The target is glutamate 5-kinase, or a portion of it: MGMREELQAELSEAFDDPDGLADTVKPVAGSRTVKGGYDPEIGGTVPASTFHYAGRGVFGSYLAKEIDGSRIQTEDVKLLVLQNELLEGQAGAVTDVPAAPKIGDQVSGYRVLNVSEDPARATWTLQLRK

The starting binder is a 124-residue nanobody: QVKLEESGGGLVQAGGSLRLSCAASERLSDDNAFAWFRQAPGAEREFVAVIFVGVDVAYYADSVKGRFTISRDNAKVTVYLQMNNLKREDTAVYFCAVSRRVRLYYSESNMDYWGQGTQVTVSS

Here is the predicted structure of the unmutated complex.
């Protein structure tokens, strides 16, 4: 088991642990509008669509030392999710395919302003704003 | 104490459909999850589907994906299981359950409240 999988297993266990993070873990729903247009592979137009993903995560605040009043603001929300737990699909259609969040996505009623990951590529950290 | 009451079970021919309902005795918290489990004769109780109360996110066992749909009402007191294209292997007692935790995987041991079950029998 490598570093990524080991960290993911440990954090997943903490998300389930009542003495750990379980009381703070919330369900997460995300979406992204995918523009339509001409698709040369099929020789026709495709309509616009919405890409959905879902998972769970922990919402938090930025530390005072992280807030600079421009890129990171006081009202911004930090969301931590495991990369292997954020999956494509929505209610009734969630798959086993991991989904990567992107800037501009809508997540749990917020707009995604930034996406970063830890050095082991085990987690996503999302900067969210209403 | 949350009480759960299932209904809608019965006898159905293979390929048929059935809709189960589960009523909770009180409104559930947004952090709760409604789940369906089932237990075939001589087997352990197995996970079927879960839906979160606070967001419209659902997960399914591989054996039922594409055939079963879990949903819940806006009052957060009733969960449904729409079962389509039923197979003999779907014959079981179906149980409604509630968890007070958000998990990736739900098992019998991590649910907090249980209904008494409703029988579903799929004939050839």
């Amino acid at each position: 088991m490598g570093m990524r999988e080991e960290l993911q297993a440990e954090l997943s266990e903490a998300f389930d642990d009542p003495d750990g993070l379980a009381d703070t873990v919330k369900p997460v729903a995300g979406s992204r509008t995918v523009k339509g247009g001409y698709d040369p592979e099929i020789g026709g137009t495709v309509p616009a669509s919405t890409f959905h993903y879902a998972g769970r995560g922990v919402f938090g605040s930025y530390l005072a030392k992280e807030i600079d009043g421009s890129r990171i603001q006081t009202e911004d929300v930090k969301l931590l999710v495991l990369q292997n737990e954020l999956l494509e699909g929505q209610a009734g259609a969630v798959t086993d395919v991991p989904a990567a969040p992107k800037i501009g996505d809508q997540v749990s009623g917020y707009r995604v302003l930034n996406v970063s990951e830890d050095p082991a590529r085990a987690t996503w950290t999302l900067q969210l704003r209403k | 104490q949350v009480k759960l009451e299932e209904s809608g079970g019965g006898l159905v021919q293979a390929g048929g459909s059935l809709r189960l309902s589960c009523a909770a005795s009180e409104r559930l918290s947004d952090d709760n999850a409604f789940a369906w489990f089932r237990q075939a004769p001589g087997a352990e109780r197995e996970f079927v589907a879960v839906i979160f109360v606070g967001v419209d996110v659902a997960y399914y066992a591989d054996s039922v994906k594409g055939r079963f749909t879990i949903s819940r009402d806006n009052a957060k007191v009733t969960v449904y299981l729409q079962m389509n294209n039923l197979k003999r292997e779907d014959t079981a007692v179906y149980f409604c359950a509630v968890s007070r935790r958000v998990r990736l995987y739900y098992s019998e041991s991590n649910m907090d409240y249980w209904g008494q079950g409703t029988q579903v029998t799929v004939s050839s």

The site spans a helical stretch of the target around Ala22 and Asp23, strands carrying Lys26, Pro27, Ala54 and Arg56, and loops holding Glu85 and Ala91 to Val94. The nanobody's CDR2 lies against Pro27, Ala54 and the Ala91 to Val94 loop, while CDR3 reaches from the helix across the strands to Glu85. In CDR1, Asp31 forms a salt bridge with target Lys26.

Numbering is sequential along each chain and follows no antibody scheme. All structures and binding outcomes here are computed, and none has been measured. Each design alters the current lead, which at first is the starting nanobody.

## Design 1: Arg101Lys

Arg101 in CDR3 rests on target Ala22 and forms a salt bridge with Asp23. With lysine in its place, the design ranks lower than the start. Lysine keeps both contacts, and binder Ala58 even gains a backbone hydrogen bond to target Gly92, so the contacts do not explain the drop. Arginine's broader charged group may simply pair better with aspartate.

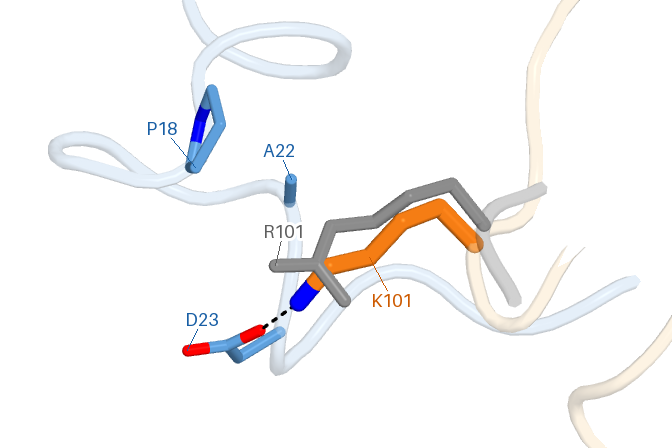
Arg101Lys near target Pro18, Ala22 and Asp23, with the old side chain gray, the new one orange and target residues blue. Dashes in these pictures mark polar contacts in a single prediction; the discussion ignores those that don't recur across predictions.

## Design 2: Arg103Glu

This change reverses the charge of CDR3's Arg103, which only grazes target Asp16 and Arg56. It is expected to reduce affinity sharply. The model cannot place the binder reliably, leaving no new contacts to read. Repulsion between glutamate and Asp16 is one possible contributor.

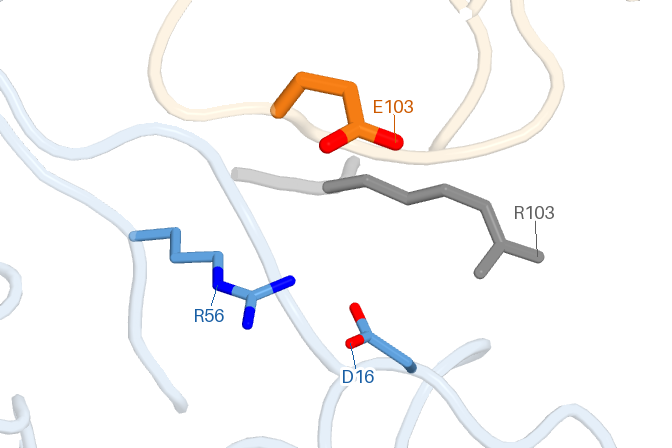
Arg103Glu with target Asp16 and Arg56.

## Design 3: Leu104Asn

Leu104, also in CDR3, lies against target Glu85 and here becomes asparagine. The result is a far poorer predicted binder, with no dependable bound arrangement. Asparagine is close to leucine in shape but polar, which suggests that nonpolar surface matters here, even beside a charged residue.

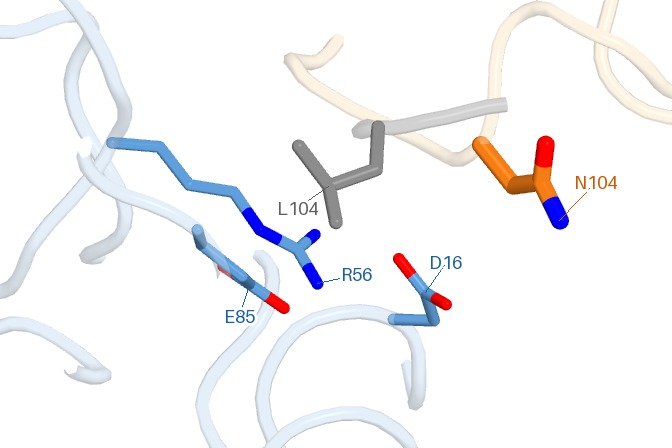
Leu104Asn laid onto the earlier design's pose, with target Asp16, Arg56 and Glu85.

## Design 4: Arg103Ile

Binder Arg103, at the fringe of target Asp16 and Arg56, becomes the branched, hydrophobic isoleucine. By the model, this design is much less likely to bind, and its position on the target is uncertain. Isoleucine is uncharged, so repulsion cannot account for both results at this position. Losing arginine's long reach and positive charge is the likelier common cause.

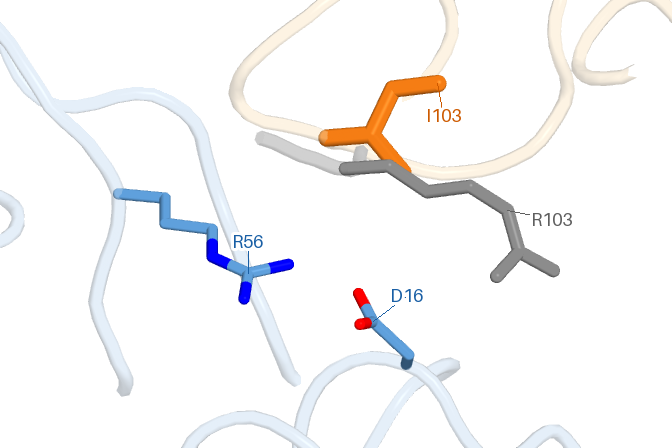
Arg103Ile beside target Asp16 and Arg56.

## Design 5: Val57Trp

In CDR2, Val57 touches target Ala54 and is replaced by the much larger tryptophan. The design ranks higher and becomes the current lead. Trp57 keeps Ala54 and also reaches target Val94. Nearby, binder Ala58 gains a backbone hydrogen bond with target Gly92, and framework Tyr60 meets target Ala93. The broad ring probably fills space between strand and loop that valine leaves open.

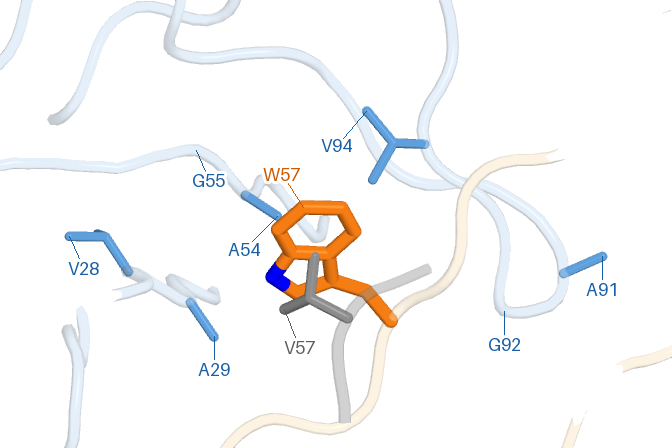
Val57Trp among target Val28, Ala29, Ala54, Gly55, Ala91, Gly92 and Val94.

## Design 6: Leu104Lys

Lysine replaces binder Leu104, putting a positive charge where leucine contacts target Glu85. The change is predicted to be deleterious. Lys104 still lies against Glu85 but forms no salt bridge with it. The charge may lose some water without gaining a partner, and target Arg56 is close enough that it could repel it.

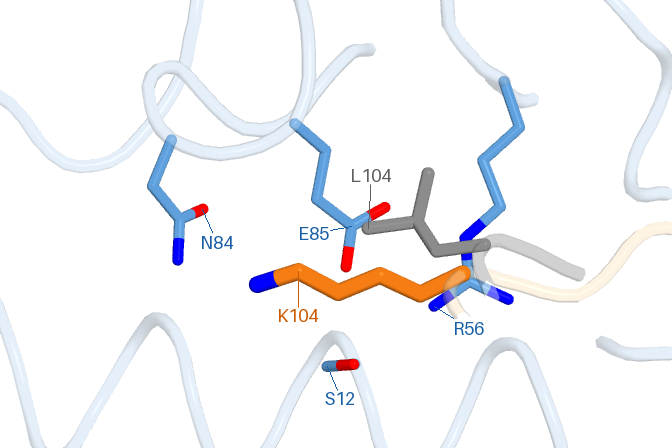
Leu104Lys with target Ser12, Arg56, Asn84 and Glu85.

## Design 7: Arg103Thr

In the current lead, Arg103 forms a salt bridge with target Asp16. Substituting the small, polar threonine gives a design that ranks far lower and has no trustworthy placement. Acidic, hydrophobic and polar replacements now give the same answer, consistent with a need for a positive charge that reaches Asp16.

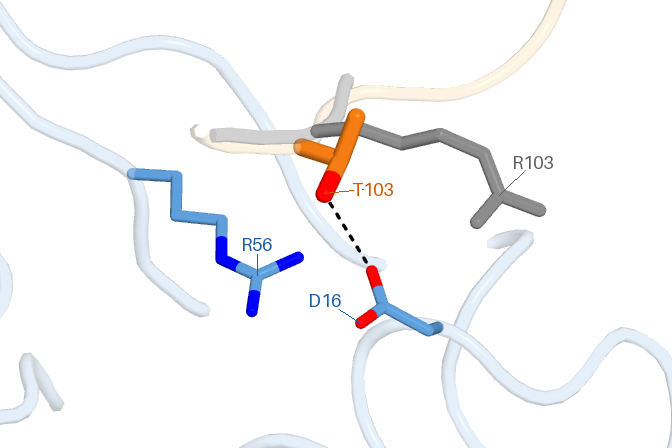
Arg103Thr next to target Asp16 and Arg56.

## Design 8: Leu104Met

Binder Leu104, against target Glu85, now becomes methionine. This is expected to enhance affinity, and Met104 joins Trp57 in the current lead. It retains Glu85 and adds contact with target Arg56. A flexible, nonpolar chain can plausibly lie along the carbon stems of both charged residues, a role that would suit asparagine and lysine less well.

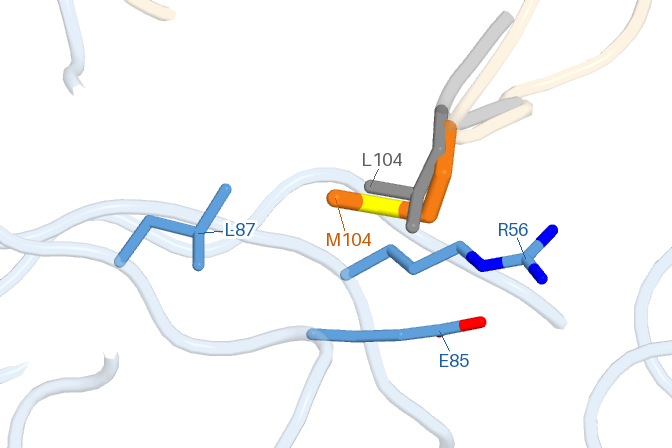
Leu104Met with target Arg56, Glu85 and Leu87.

## Design 9: Ala58Asp

Ala58 in CDR2 hydrogen-bonds, backbone to backbone, with target Gly92 and Val94. Aspartate here makes a much poorer predicted binder. Asp58 touches target Ala91 and bonds to the Gly92 backbone, but the original pairing is gone, as is binder Arg103's packing against target Asp16. The larger side chain seems to keep the two backbones from aligning.

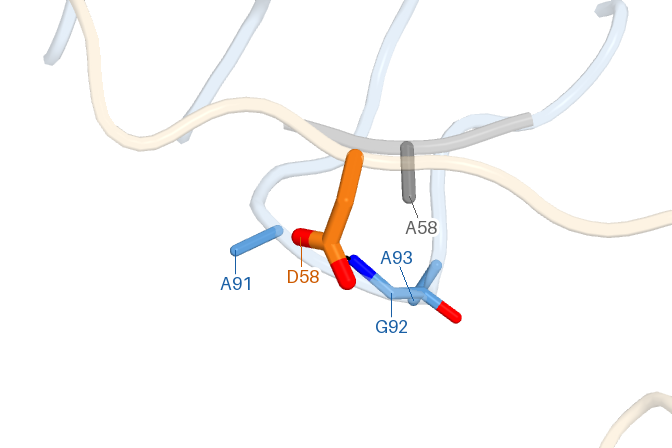
Ala58Asp beside target Ala91, Gly92 and Ala93.

## Design 10: Val55Ile

Val55 in CDR2 sits on target Pro27 and Ala29, and isoleucine enlarges it by one carbon. The change is predicted to be neutral, so valine stays. Ile55 touches the same residues, suggesting that the extra carbon finds little more to cover.

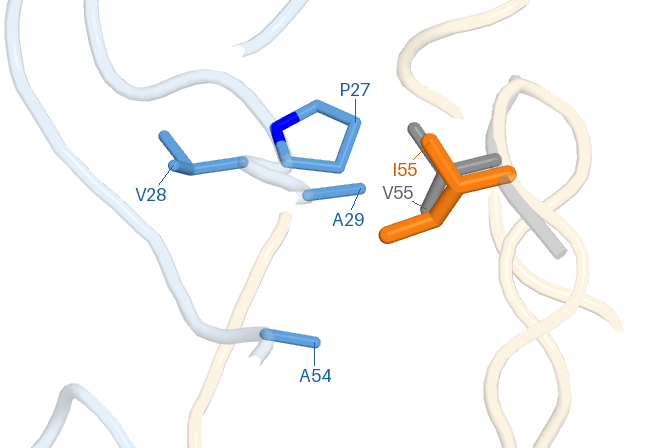
Val55Ile with target Pro27, Val28, Ala29 and Ala54.

## Design 11: Asp30Asn

Asp30 in CDR1 makes only glancing contact with target Pro27, and asparagine removes its charge while keeping its shape. The design ranks far below the current lead. Asn30 is just as peripheral, although binder Arg103 loses its packing against target Asp16. The local contacts offer no explanation, and an effect on loop shape or overall charge is only a guess.

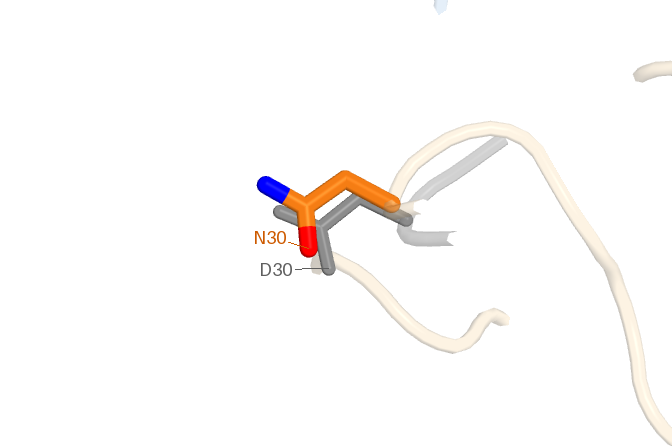
Asp30Asn, with no target residue close enough to be drawn.

## Design 12: Val102Ile

Val102 in CDR3 nestles among target Val25, Lys26, Pro27 and Arg56, and its backbone hydrogen-bonds to Arg56. With isoleucine, the design ranks about the same and is not carried forward. Ile102 loses Val25 but preserves the rest, including the hydrogen bond, so either branched side chain appears to fit.

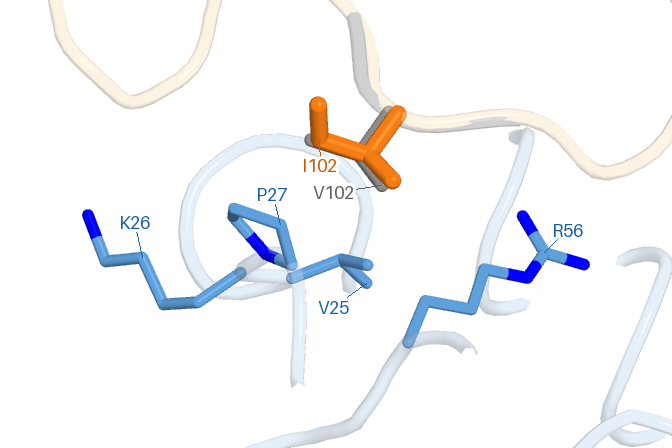
Val102Ile among target Val25, Lys26, Pro27 and Arg56.

## Design 13: Ala58Tyr

Tyrosine replaces binder Ala58, whose backbone pairs with target Gly92 and Val94. The model finds this design far less likely to bind. Tyr58 rests on target Ala91 and Gly92, and binder Trp57 picks up target Gly55, but the backbone bonds disappear, along with binder Arg103's packing on target Asp16. Since aspartate disrupts the same pairing, size is the probable problem.

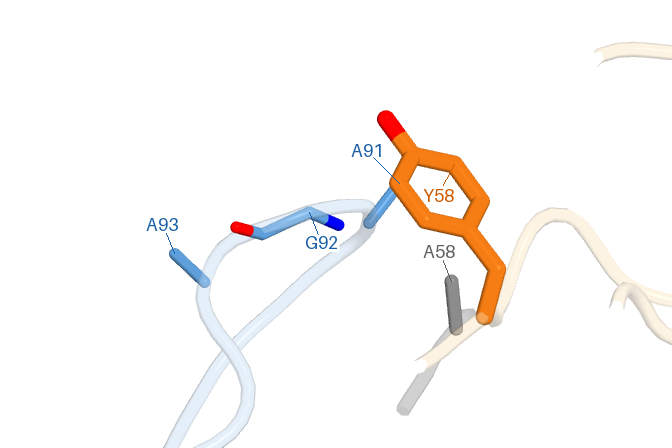
Ala58Tyr beside target Ala91, Gly92 and Ala93.

## Design 14: Phe52Trp

In the current lead, Phe52 of CDR2 only brushes target Pro27. Enlarging it to tryptophan is predicted to be beneficial, and this design takes over as the current lead. Trp52 lies on target Ala54 and Gly55, whose small size probably lets a flat ring approach closely, and binder Trp57 gains target Gln90. Binder Val102 stops packing on target Val25, and Arg103 on target Asp16, though that salt bridge survives. Losing the Arg103 packing is therefore unlikely, by itself, to explain the earlier drops.

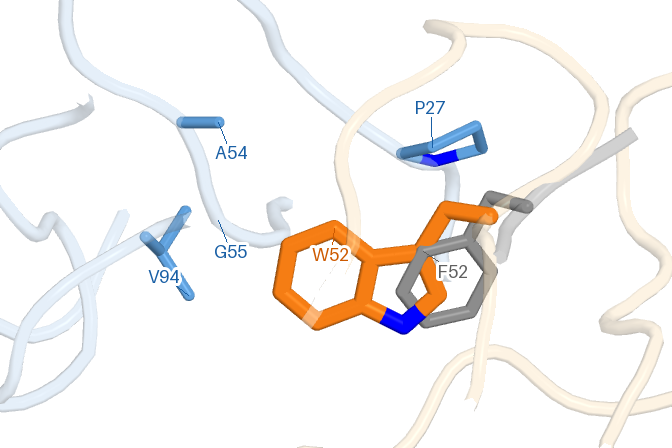
Phe52Trp with target Pro27, Ala54, Gly55 and Val94.

## Design 15: Tyr59Ser

Tyr59 in CDR2 leans on target Val94, and serine removes its ring. Predicted affinity is essentially unchanged, and tyrosine is retained. Ser59 hardly reaches Val94 and binder Trp57 loses contact with it, while binder Arg103 packs against target Asp16 again. Either these shifts offset one another or the ring contributes little.

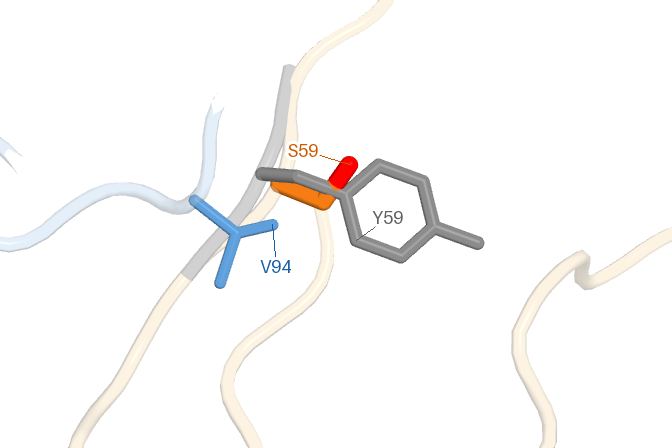
Tyr59Ser next to target Val94.

## Design 16: Trp57Tyr

Binder Trp57 now spans target His52, Ala54, Gly89, Gln90, Gly92, Ala93 and Val94. Tyrosine gives a comparable predicted binder, so the current lead stands. Tyr57 keeps Ala54, Gly92 and Ala93, gives up the others and adds target Ala29. An aromatic ring bridging strand and loop may matter more than the exact residues it touches.

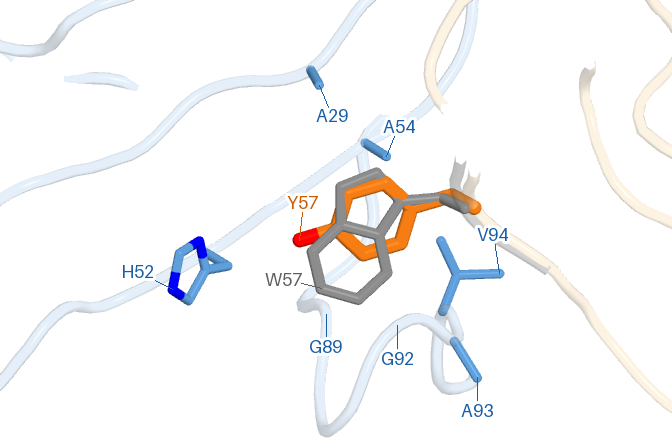
Trp57Tyr among target Ala29, His52, Ala54, Gly89, Gly92, Ala93 and Val94.

## The final design and what the target wants

The best design carries Phe52Trp + Val57Trp + Leu104Met and ranks far higher than the start: QVKLEESGGGLVQAGGSLRLSCAASERLSDDNAFAWFRQAPGAEREFVAVIWVGVDWAYYADSVKGRFTISRDNAKVTVYLQMNNLKREDTAVYFCAVSRRVRMYYSESNMDYWGQGTQVTVSS

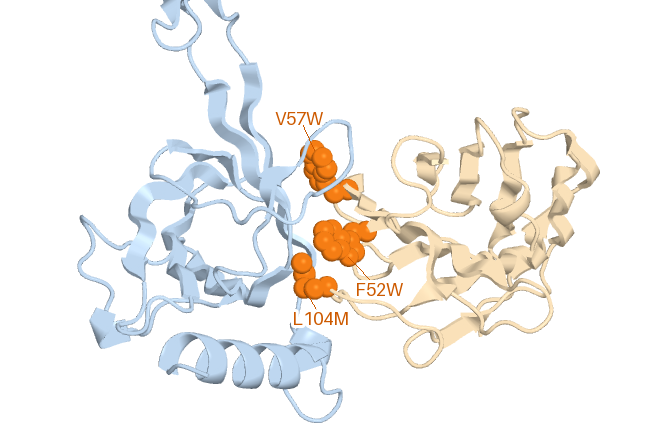
The whole final complex, with the target pale blue, the binder pale orange and side chains that differ from the start as orange spheres.

In CDR2, the predictions favor large aromatic rings over the target's small residues: tryptophan at binder position 52 against Ala54 and Gly55, and tryptophan or tyrosine at 57 between Ala54 and the Gly92 loop. They favor keeping Ala58 small, so that its backbone can pair with target Gly92 and Val94. Valine and isoleucine serve about equally at 55, and position 59 tolerates serine.

In CDR3, they favor arginines at 101 and 103 facing target Asp23 and Asp16, valine or isoleucine at 102, and methionine at 104, where it finally lies against target Arg56, Glu85 and Leu87. The salt bridge from binder Asp31 to target Lys26 persists, although no design tests it.

By these predictions, a binder should avoid bulk or charge at 58, a polar or charged residue at 104, and the loss of either arginine. Asp30 is also best kept, even though it scarcely meets the target.